# Designing a nanobody against an AMP-binding enzyme C-terminal domain

The target was a bacterial AMP-binding enzyme C-terminal domain-containing protein.

Target sequence: MDDEGYLYLTDRKAFMIISGGVNIYPKETEDALIMHPKVADVAVFGVPHPEMGEEVKAVVQPANMSDIGEDLEAKFKFAFCKEKISHVKCPRSVDFEEELPRHPTGKLYKRLLKDRYWK

Starting nanobody, numbered sequentially: QVQLQESGGGLVQAGGSLRLSCAASGSISSIYYRTWYRQAPGKQREWVATMFDDDKIEYASSVEGRFTLSRDNAKNTVYLQMNSLKPEDTAVYYCNLETLRDEYWGQGTQVTVSS

Predicted complex (target, then binder):
Amino acid sequence: MDDEGYLYLTDRKAFMIISGGVNIYPKETEDALIMHPKVADVAVFGVPHPEMGEEVKAVVQPANMSDIGEDLEAKFKFAFCKEKISHVKCPRSVDFEEELPRHPTGKLYKRLLKDRYWK
Amino acid sequence: QVQLQESGGGLVQAGGSLRLSCAASGSISSIYYRTWYRQAPGKQREWVATMFDDDKIEYASSVEGRFTLSRDNAKNTVYLQMNSLKPEDTAVYYCNLETLRDEYWGQGTQVTVSS
């Protein structure tokens, strides 16, 4: 861990997810989700799971907060992502945020988001 | 190879009911999701309902209150009870089962709701 915490998010291998022994790179899931017209921003990372070690979580900034409907999370989990990537890489849960924590250079503070779910 | 077989589709008048079944040809351990999808002609496949491994159920808003998802573990069968059917429920209904590493699909069963 270097003392420039915001640049830490450029290391894609540092955020590899290991779910049930399967290695999952968040960028594949992020690249799929960002293509959705209702997604303005996204971060994908592993969160604790009692059997699998980790499971895939997405935190989505919707294009408009009013787009958060009863089905939007389910459409990301069960429909949109399944058509684009293998099912193991699809998010198991989706949280919505009005804004994601980004440095002024545009780099995402993904560690800050992830730390909310670890202990 | 395990195969899924849907049944119970058919033609029904609006306001009627149908019960769909999805039977697995063999044993599938550690099922994480049990899901129904549907696809009307010329439209993209639509998510209908999912049962999680802890038996919690989520329904699409278009069917909530009208459809009920259930299962029978002894028969390796998933059911979709569809009540108060509307013409817009007309579609081919597909069963999908997921484990951590594997995914299984049925070939679909046609549901047609006449006005």

All structures and outcomes below were model predictions, and none was tested experimentally.

## CDR1 and target Phe78

Applied to the starting binder, tyrosine 33 to lysine with arginine 101 to lysine was predicted to be highly detrimental to binding. Tyr33 in CDR1 had rested against target Phe78 and Arg92, while Arg101 in CDR3 had hydrogen-bonded to the backbone of target Gly20. The mutant could not be placed reliably, and either substitution may have been responsible.

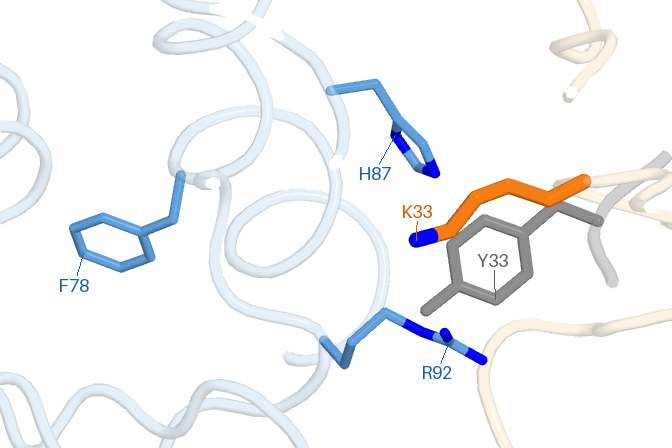
Tyrosine 33 to lysine near target Phe78, His87 and Arg92, with the old side chain gray, the new one orange and target residues blue. Only one of the repeated predictions is pictured each time, with dashes for its possible hydrogen bonds; a bond that most other predictions lack is treated as absent in the text.

With tyrosine 33 to glutamine alone, predicted recognition of the target deteriorated sharply. Again no dependable pose emerged. A small polar amide probably offered too little surface to replace the ring against target Phe78.

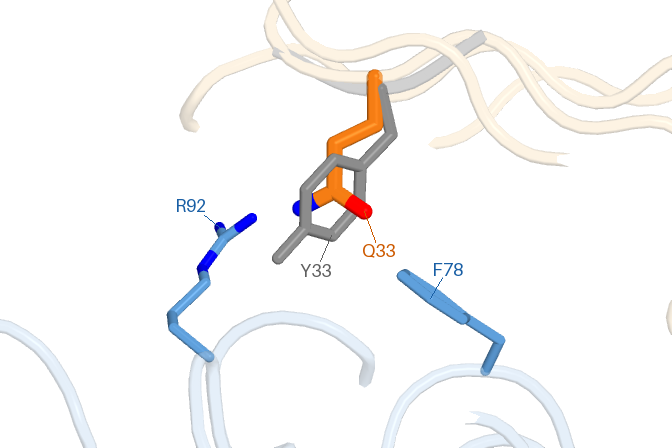
Tyrosine 33 to glutamine, overlaid on the earlier pose beside target Phe78 and Arg92.

## CDR2 and CDR3 around target Lys82, His87 and Arg92

The prediction for asparagine 96 to glutamine was a neutral change. The longer CDR3 amide kept the hydrogen bond to target Lys82, although binder Glu103 lost its salt bridge to that lysine. Asn96 was retained.

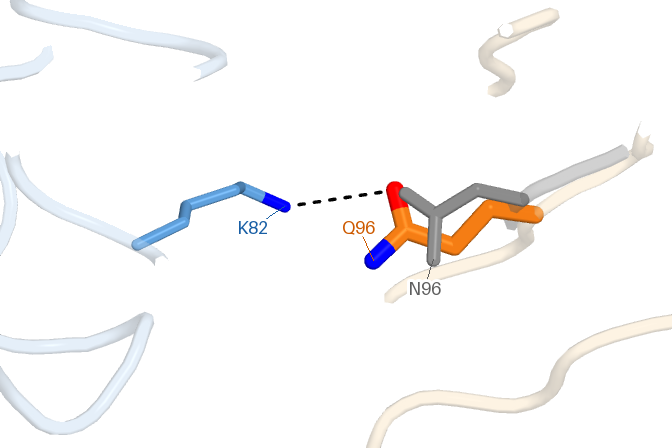
Asparagine 96 to glutamine beside target Lys82.

Phenylalanine 52 to tryptophan was predicted to benefit binding. In CDR2, Phe52 had contacted only target Phe78, whereas Trp52 also reached target Arg92. A broad indole can stack against both a ring and a guanidinium group, which plausibly explained the gain. Binder Tyr33 meanwhile left Arg92 and hydrogen-bonded to target Lys82. This mutant became the working design.

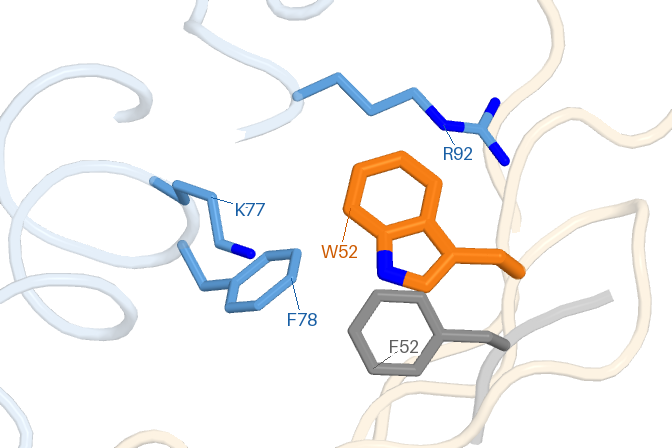
Phenylalanine 52 to tryptophan among target Lys77, Phe78 and Arg92.

When threonine 99 to glutamate was made, modelled recognition continued essentially unaltered. Both CDR3 residues hydrogen-bonded to target His87 through the backbone, a contact that needs no particular side chain. Neighboring residues traded some contacts, and Thr99 stayed.

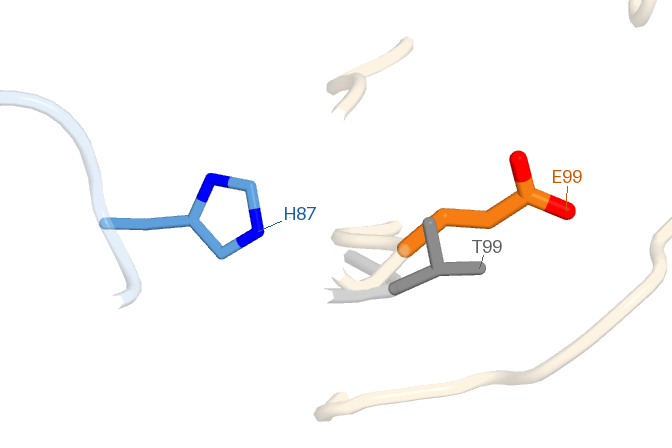
Threonine 99 to glutamate beside target His87.

For aspartate 54 to serine with aspartate 102 to phenylalanine, the prediction was a setback. Ser54 in CDR2 could not replace the salt bridge to target Arg92, and binder Trp52 also lost that arginine. Position 102 in CDR3 only grazed target His87 before and after. The lost charge pair seemed the likelier cause, though it was not isolated.

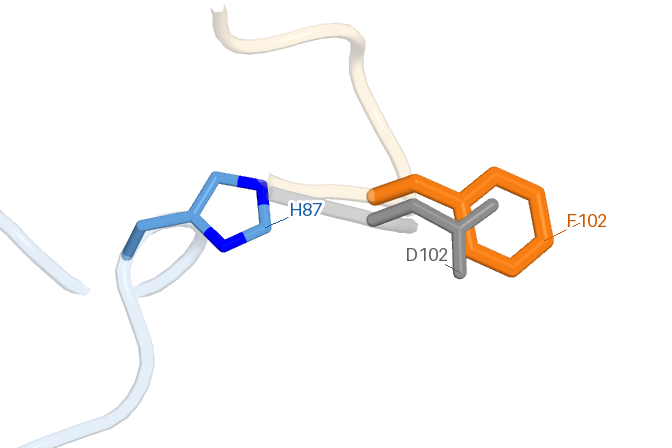
Aspartate 102 to phenylalanine beside target His87.

Applied together, glutamate 98 to aspartate and glutamate 103 to aspartate were predicted to be beneficial. In CDR3, Asp98 preserved the salt bridge to target Lys82 and the hydrogen bond and packing with target His87. Position 103 exchanged a marginal contact with Lys82 for packing against His87. Binder Tyr32 gained a hydrogen bond to target Arg92, while Thr99 lost its bond to His87. Shorter acids may have fitted more closely without sacrificing charge. Both entered the working design.

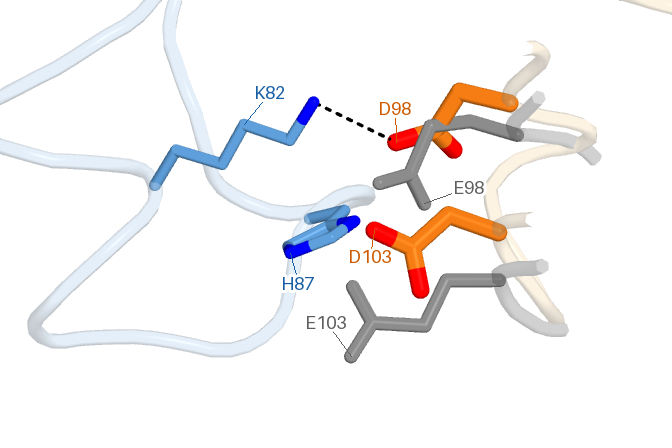
Glutamate 98 to aspartate and glutamate 103 to aspartate beside target Lys82 and His87.

With aspartate 54 to glycine and aspartate 98 to phenylalanine, predicted recognition deteriorated greatly. The salt bridges to target Arg92 and Lys82 both vanished, and the binder adopted another pose, with Phe98 against target Lys77 and Arg92. Removing two acids probably deprived this basic surface of the partners that oriented the binder.

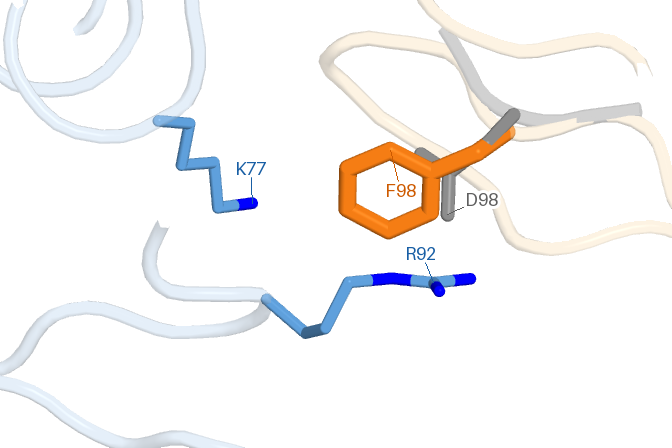
Aspartate 98 to phenylalanine near target Lys77 and Arg92, with the old binder overlaid on the new pose.

## The loops facing target Met52, Phe78 and His87

Tyrosine 32 to phenylalanine amounted to a predicted setback. This CDR1 tyrosine had lain against target Met52 and Arg92 and hydrogen-bonded to the arginine. Phe32 kept only Met52, suggesting that the hydroxyl helped hold the ring in place.

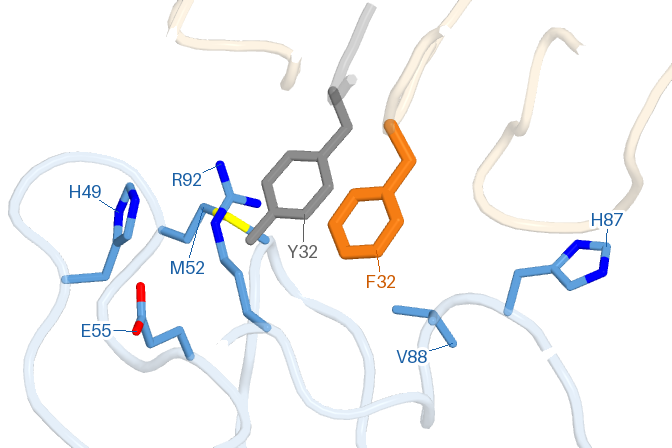
Tyrosine 32 to phenylalanine near target Met52, His87 and Arg92.

Combining tyrosine 33 to phenylalanine, tryptophan 52 to tyrosine, tyrosine 59 to valine and leucine 100 to lysine was predicted to be detrimental. The pose changed. Phe33 kept target Phe78 and added Lys82 and His87, while Tyr52 abandoned target Phe78 and Arg92 for those same two residues. Val59 in CDR2 lost a faint contact with target Asp71. Lys100 in CDR3 formed a salt bridge there, far from where leucine had touched target His87 and Val88. The new contacts apparently did not repay those lost.

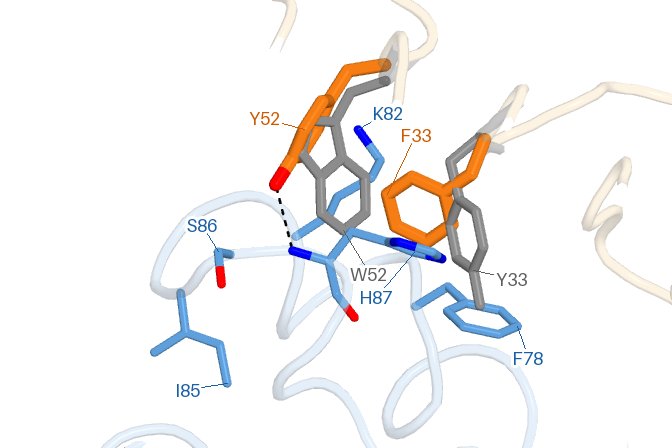
Tryptophan 52 to tyrosine and tyrosine 33 to phenylalanine near target Phe78, Lys82 and His87, with the old binder overlaid on the new pose.

When threonine 99 to glutamate was made in the current working design, modelled recognition deteriorated sharply. Glu99 gained a backbone hydrogen bond to target His87 where threonine now had no stable contact. However, the pose shifted, binder Tyr32 lost its hydrogen bond to target Arg92, and Asp98 and Asp103 each lost a contact with His87. A previously neutral substitution thus proved sensitive to its neighbors.

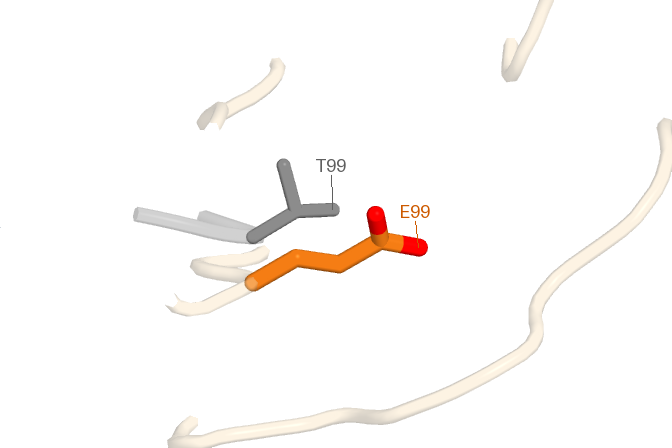
Threonine 99 to glutamate, with no target residue near enough to be drawn.

For isoleucine 31 to asparagine, tyrosine 33 to arginine, isoleucine 57 to threonine and threonine 99 to glutamate together, the prediction was an improvement. Positions 31 in CDR1 and 57 in CDR2 made no lasting target contact before or after. Arg33 still lay against target Phe78, as a flat guanidinium can, despite the like charge of nearby target Lys82. Glu99 bonded through its backbone to target His87, and binder Tyr32 moved from target Arg92 to His87 and Val88. No single substitution could be credited, and all four entered the working design.

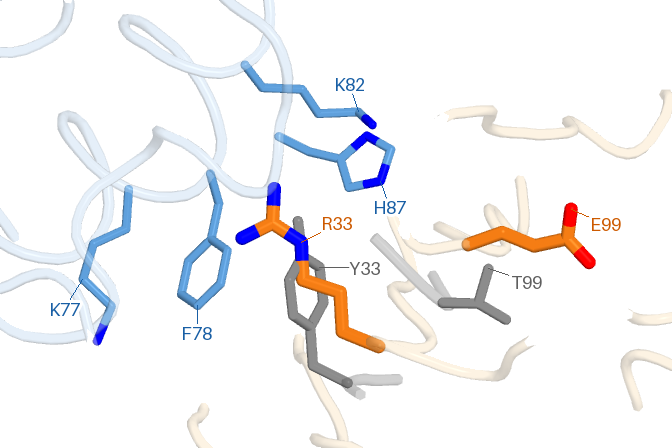
Tyrosine 33 to arginine and threonine 99 to glutamate near target Phe78, Lys82 and His87.

Arginine 33 to tyrosine with aspartate 98 to glutamate was predicted to be highly detrimental. Tyr33 now only brushed target Phe78, while Glu98 kept the contacts with target Lys82 and His87. Binder Tyr32 lost target Met52 and Val88. Both restored residues had served earlier, so their fit evidently depended on the surrounding sequence.

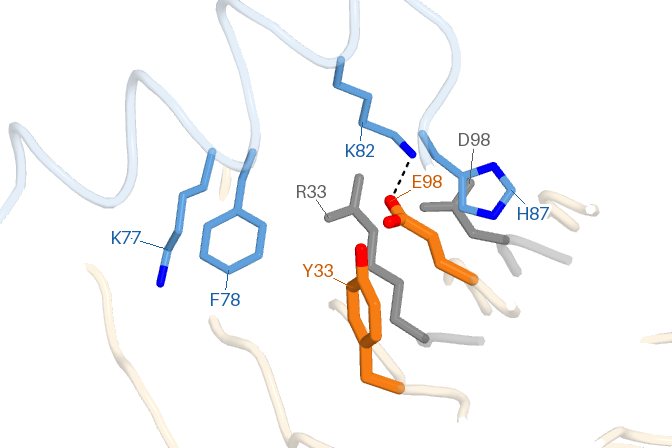
Arginine 33 to tyrosine and aspartate 98 to glutamate near target Phe78, Lys82 and His87.

## The charged rim and the patch around target Val88

With tryptophan 52 to glutamine, aspartate 53 to histidine, glutamate 58 to leucine and leucine 100 to methionine, predicted recognition deteriorated greatly. Gln52 lost target Phe78 and Arg92. Also in CDR2, His53 and Leu58 gave up salt bridges to target Arg92 and Lys77, respectively. The pose shifted, and Met100 left target His87 and Val88 for His49, Met52, Glu55 and Arg92. Too many anchors changed to single one out.

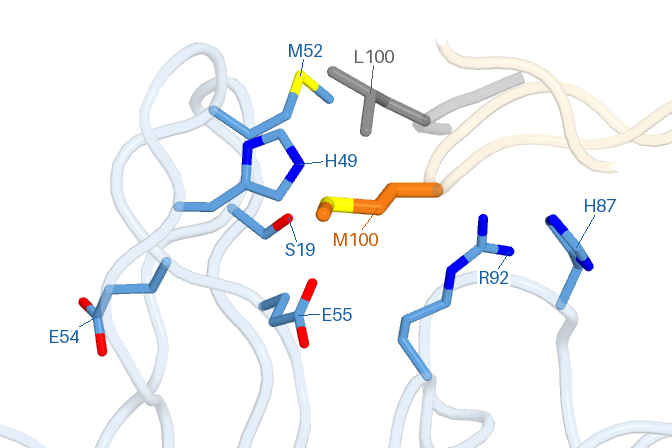
Leucine 100 to methionine near target His49, Met52, Glu55 and Arg92, with the old binder overlaid on the new pose.

The prediction for aspartate 103 to glutamate was a large setback. Asp103 had by now formed a salt bridge with target Lys82, which Glu103 kept while adding contact with target His87. Yet binder Tyr32 lost target Met52, His87 and Val88. One extra methylene apparently disturbed packing elsewhere, although the local contacts did not explain how.

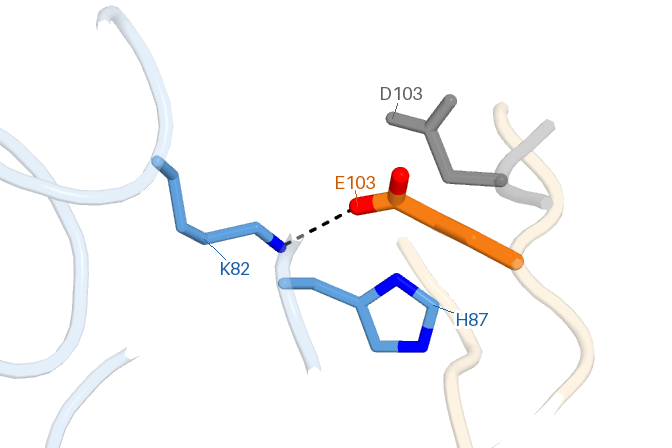
Aspartate 103 to glutamate beside target Lys82 and His87.

Applied together, tyrosine 32 to phenylalanine, glutamate 58 to glutamine, aspartate 98 to asparagine and glutamate 99 to glutamine were predicted to be highly detrimental. No reliable complex emerged. Amides resemble acids in shape but cannot form the salt bridges that Glu58 and Asp98 had made with target Lys77 and Lys82. Lost charge was a plausible cause, though the missing Tyr32 hydroxyl may have contributed.

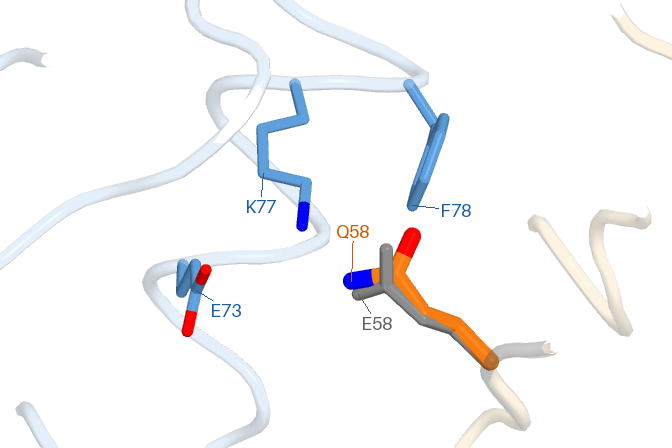
Glutamate 58 to glutamine, overlaid on the earlier pose near target Glu73, Lys77 and Phe78.

With tyrosine 32 to methionine, aspartate 54 to tyrosine, glutamate 58 to valine and aspartate 103 to glutamate, modelled recognition deteriorated sharply. The binder's position became uncertain. The mutant lacked the ring facing target Met52, His87 and Val88 and the acids paired with target Arg92 and Lys77. It also carried Glu103, which had been costly alone.

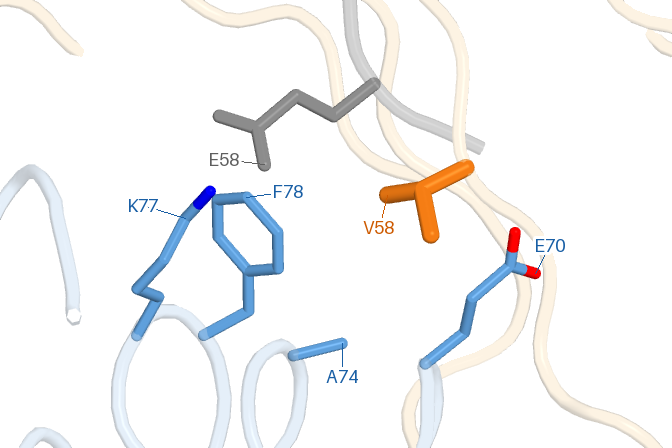
Glutamate 58 to valine near target Ala74, Lys77 and Phe78.

For tyrosine 32 to phenylalanine alone in this working design, the prediction was a setback. Tyr32 had nestled against target Met52, His87 and Val88, whereas Phe32 merely skimmed His87 and target Arg92. The hydroxyl seemed to help seat the ring even without a hydrogen bond to the target.

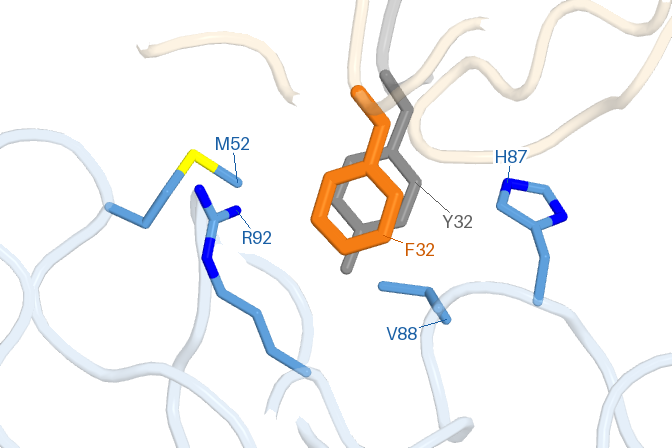
Tyrosine 32 to phenylalanine among target Met52, His87, Val88 and Arg92.

Arginine 33 to asparagine with leucine 100 to methionine was predicted to be highly detrimental. Asn33 lost target Phe78, recalling the trouble with glutamine there. Met100 kept target Val88 and reached Val22 but lost the backbone hydrogen bond to target His87. Binder Tyr32 lost His87 and Val88, and Asp53 lost its salt bridge to target Arg92. The two substitutions' effects could not be separated.

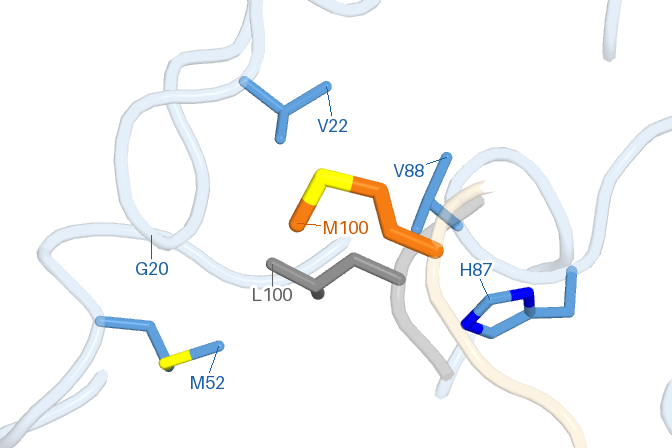
Leucine 100 to methionine near target Val22, His87 and Val88.

## The whole interface

The best design was the mutant that introduced Asn31, Arg33, Thr57 and Glu99, carrying forward Trp52, Asp98 and Asp103. It was predicted to bind far better than the starting nanobody, with a confidently modelled interface.

Final sequence: QVQLQESGGGLVQAGGSLRLSCAASGSISSNYRRTWYRQAPGKQREWVATMWDDDKTEYASSVEGRFTLSRDNAKNTVYLQMNSLKPEDTAVYYCNLDELRDDYWGQGTQVTVSS

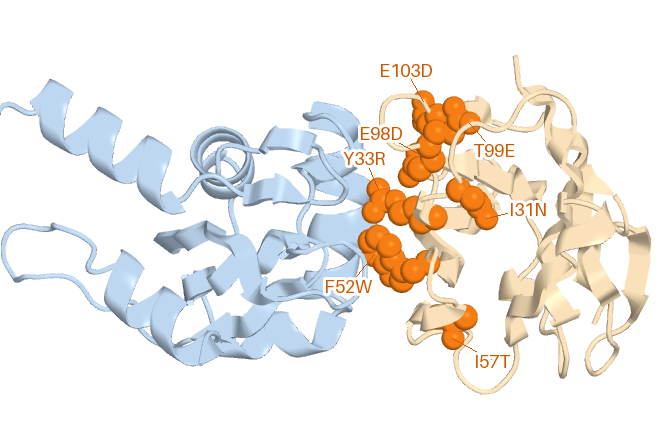
The final complex, with the target pale blue, the binder pale orange and side chains that differ from the start as orange spheres.

The predictions favored broad side chains around Phe78 on the target's helix. Binder Trp52 spanned it and target Arg92, supported at Phe78 by Arg33, Thr50 and framework Tyr37 and Trp47. Tyrosine or arginine served at position 33, depending on context. Beside target Met52, His87 and Val88, the predictions preferred tyrosine at binder position 32, and the best design kept Leu100 against Val88.

They also favored acids facing the target's basic residues: binder Asp53 and Asp54 at Arg92, Glu58 at Lys77, and Asp98 and Asp103 at Lys82. Length mattered as well as charge, most clearly at position 103.

The changes to avoid, on these predictions, were small amides at position 33, loss of the Tyr32 hydroxyl, lengthening Asp103 and combinations that removed the salt-bridging acids. Glu99 was favorable only in combination, so its value had to be judged in each background.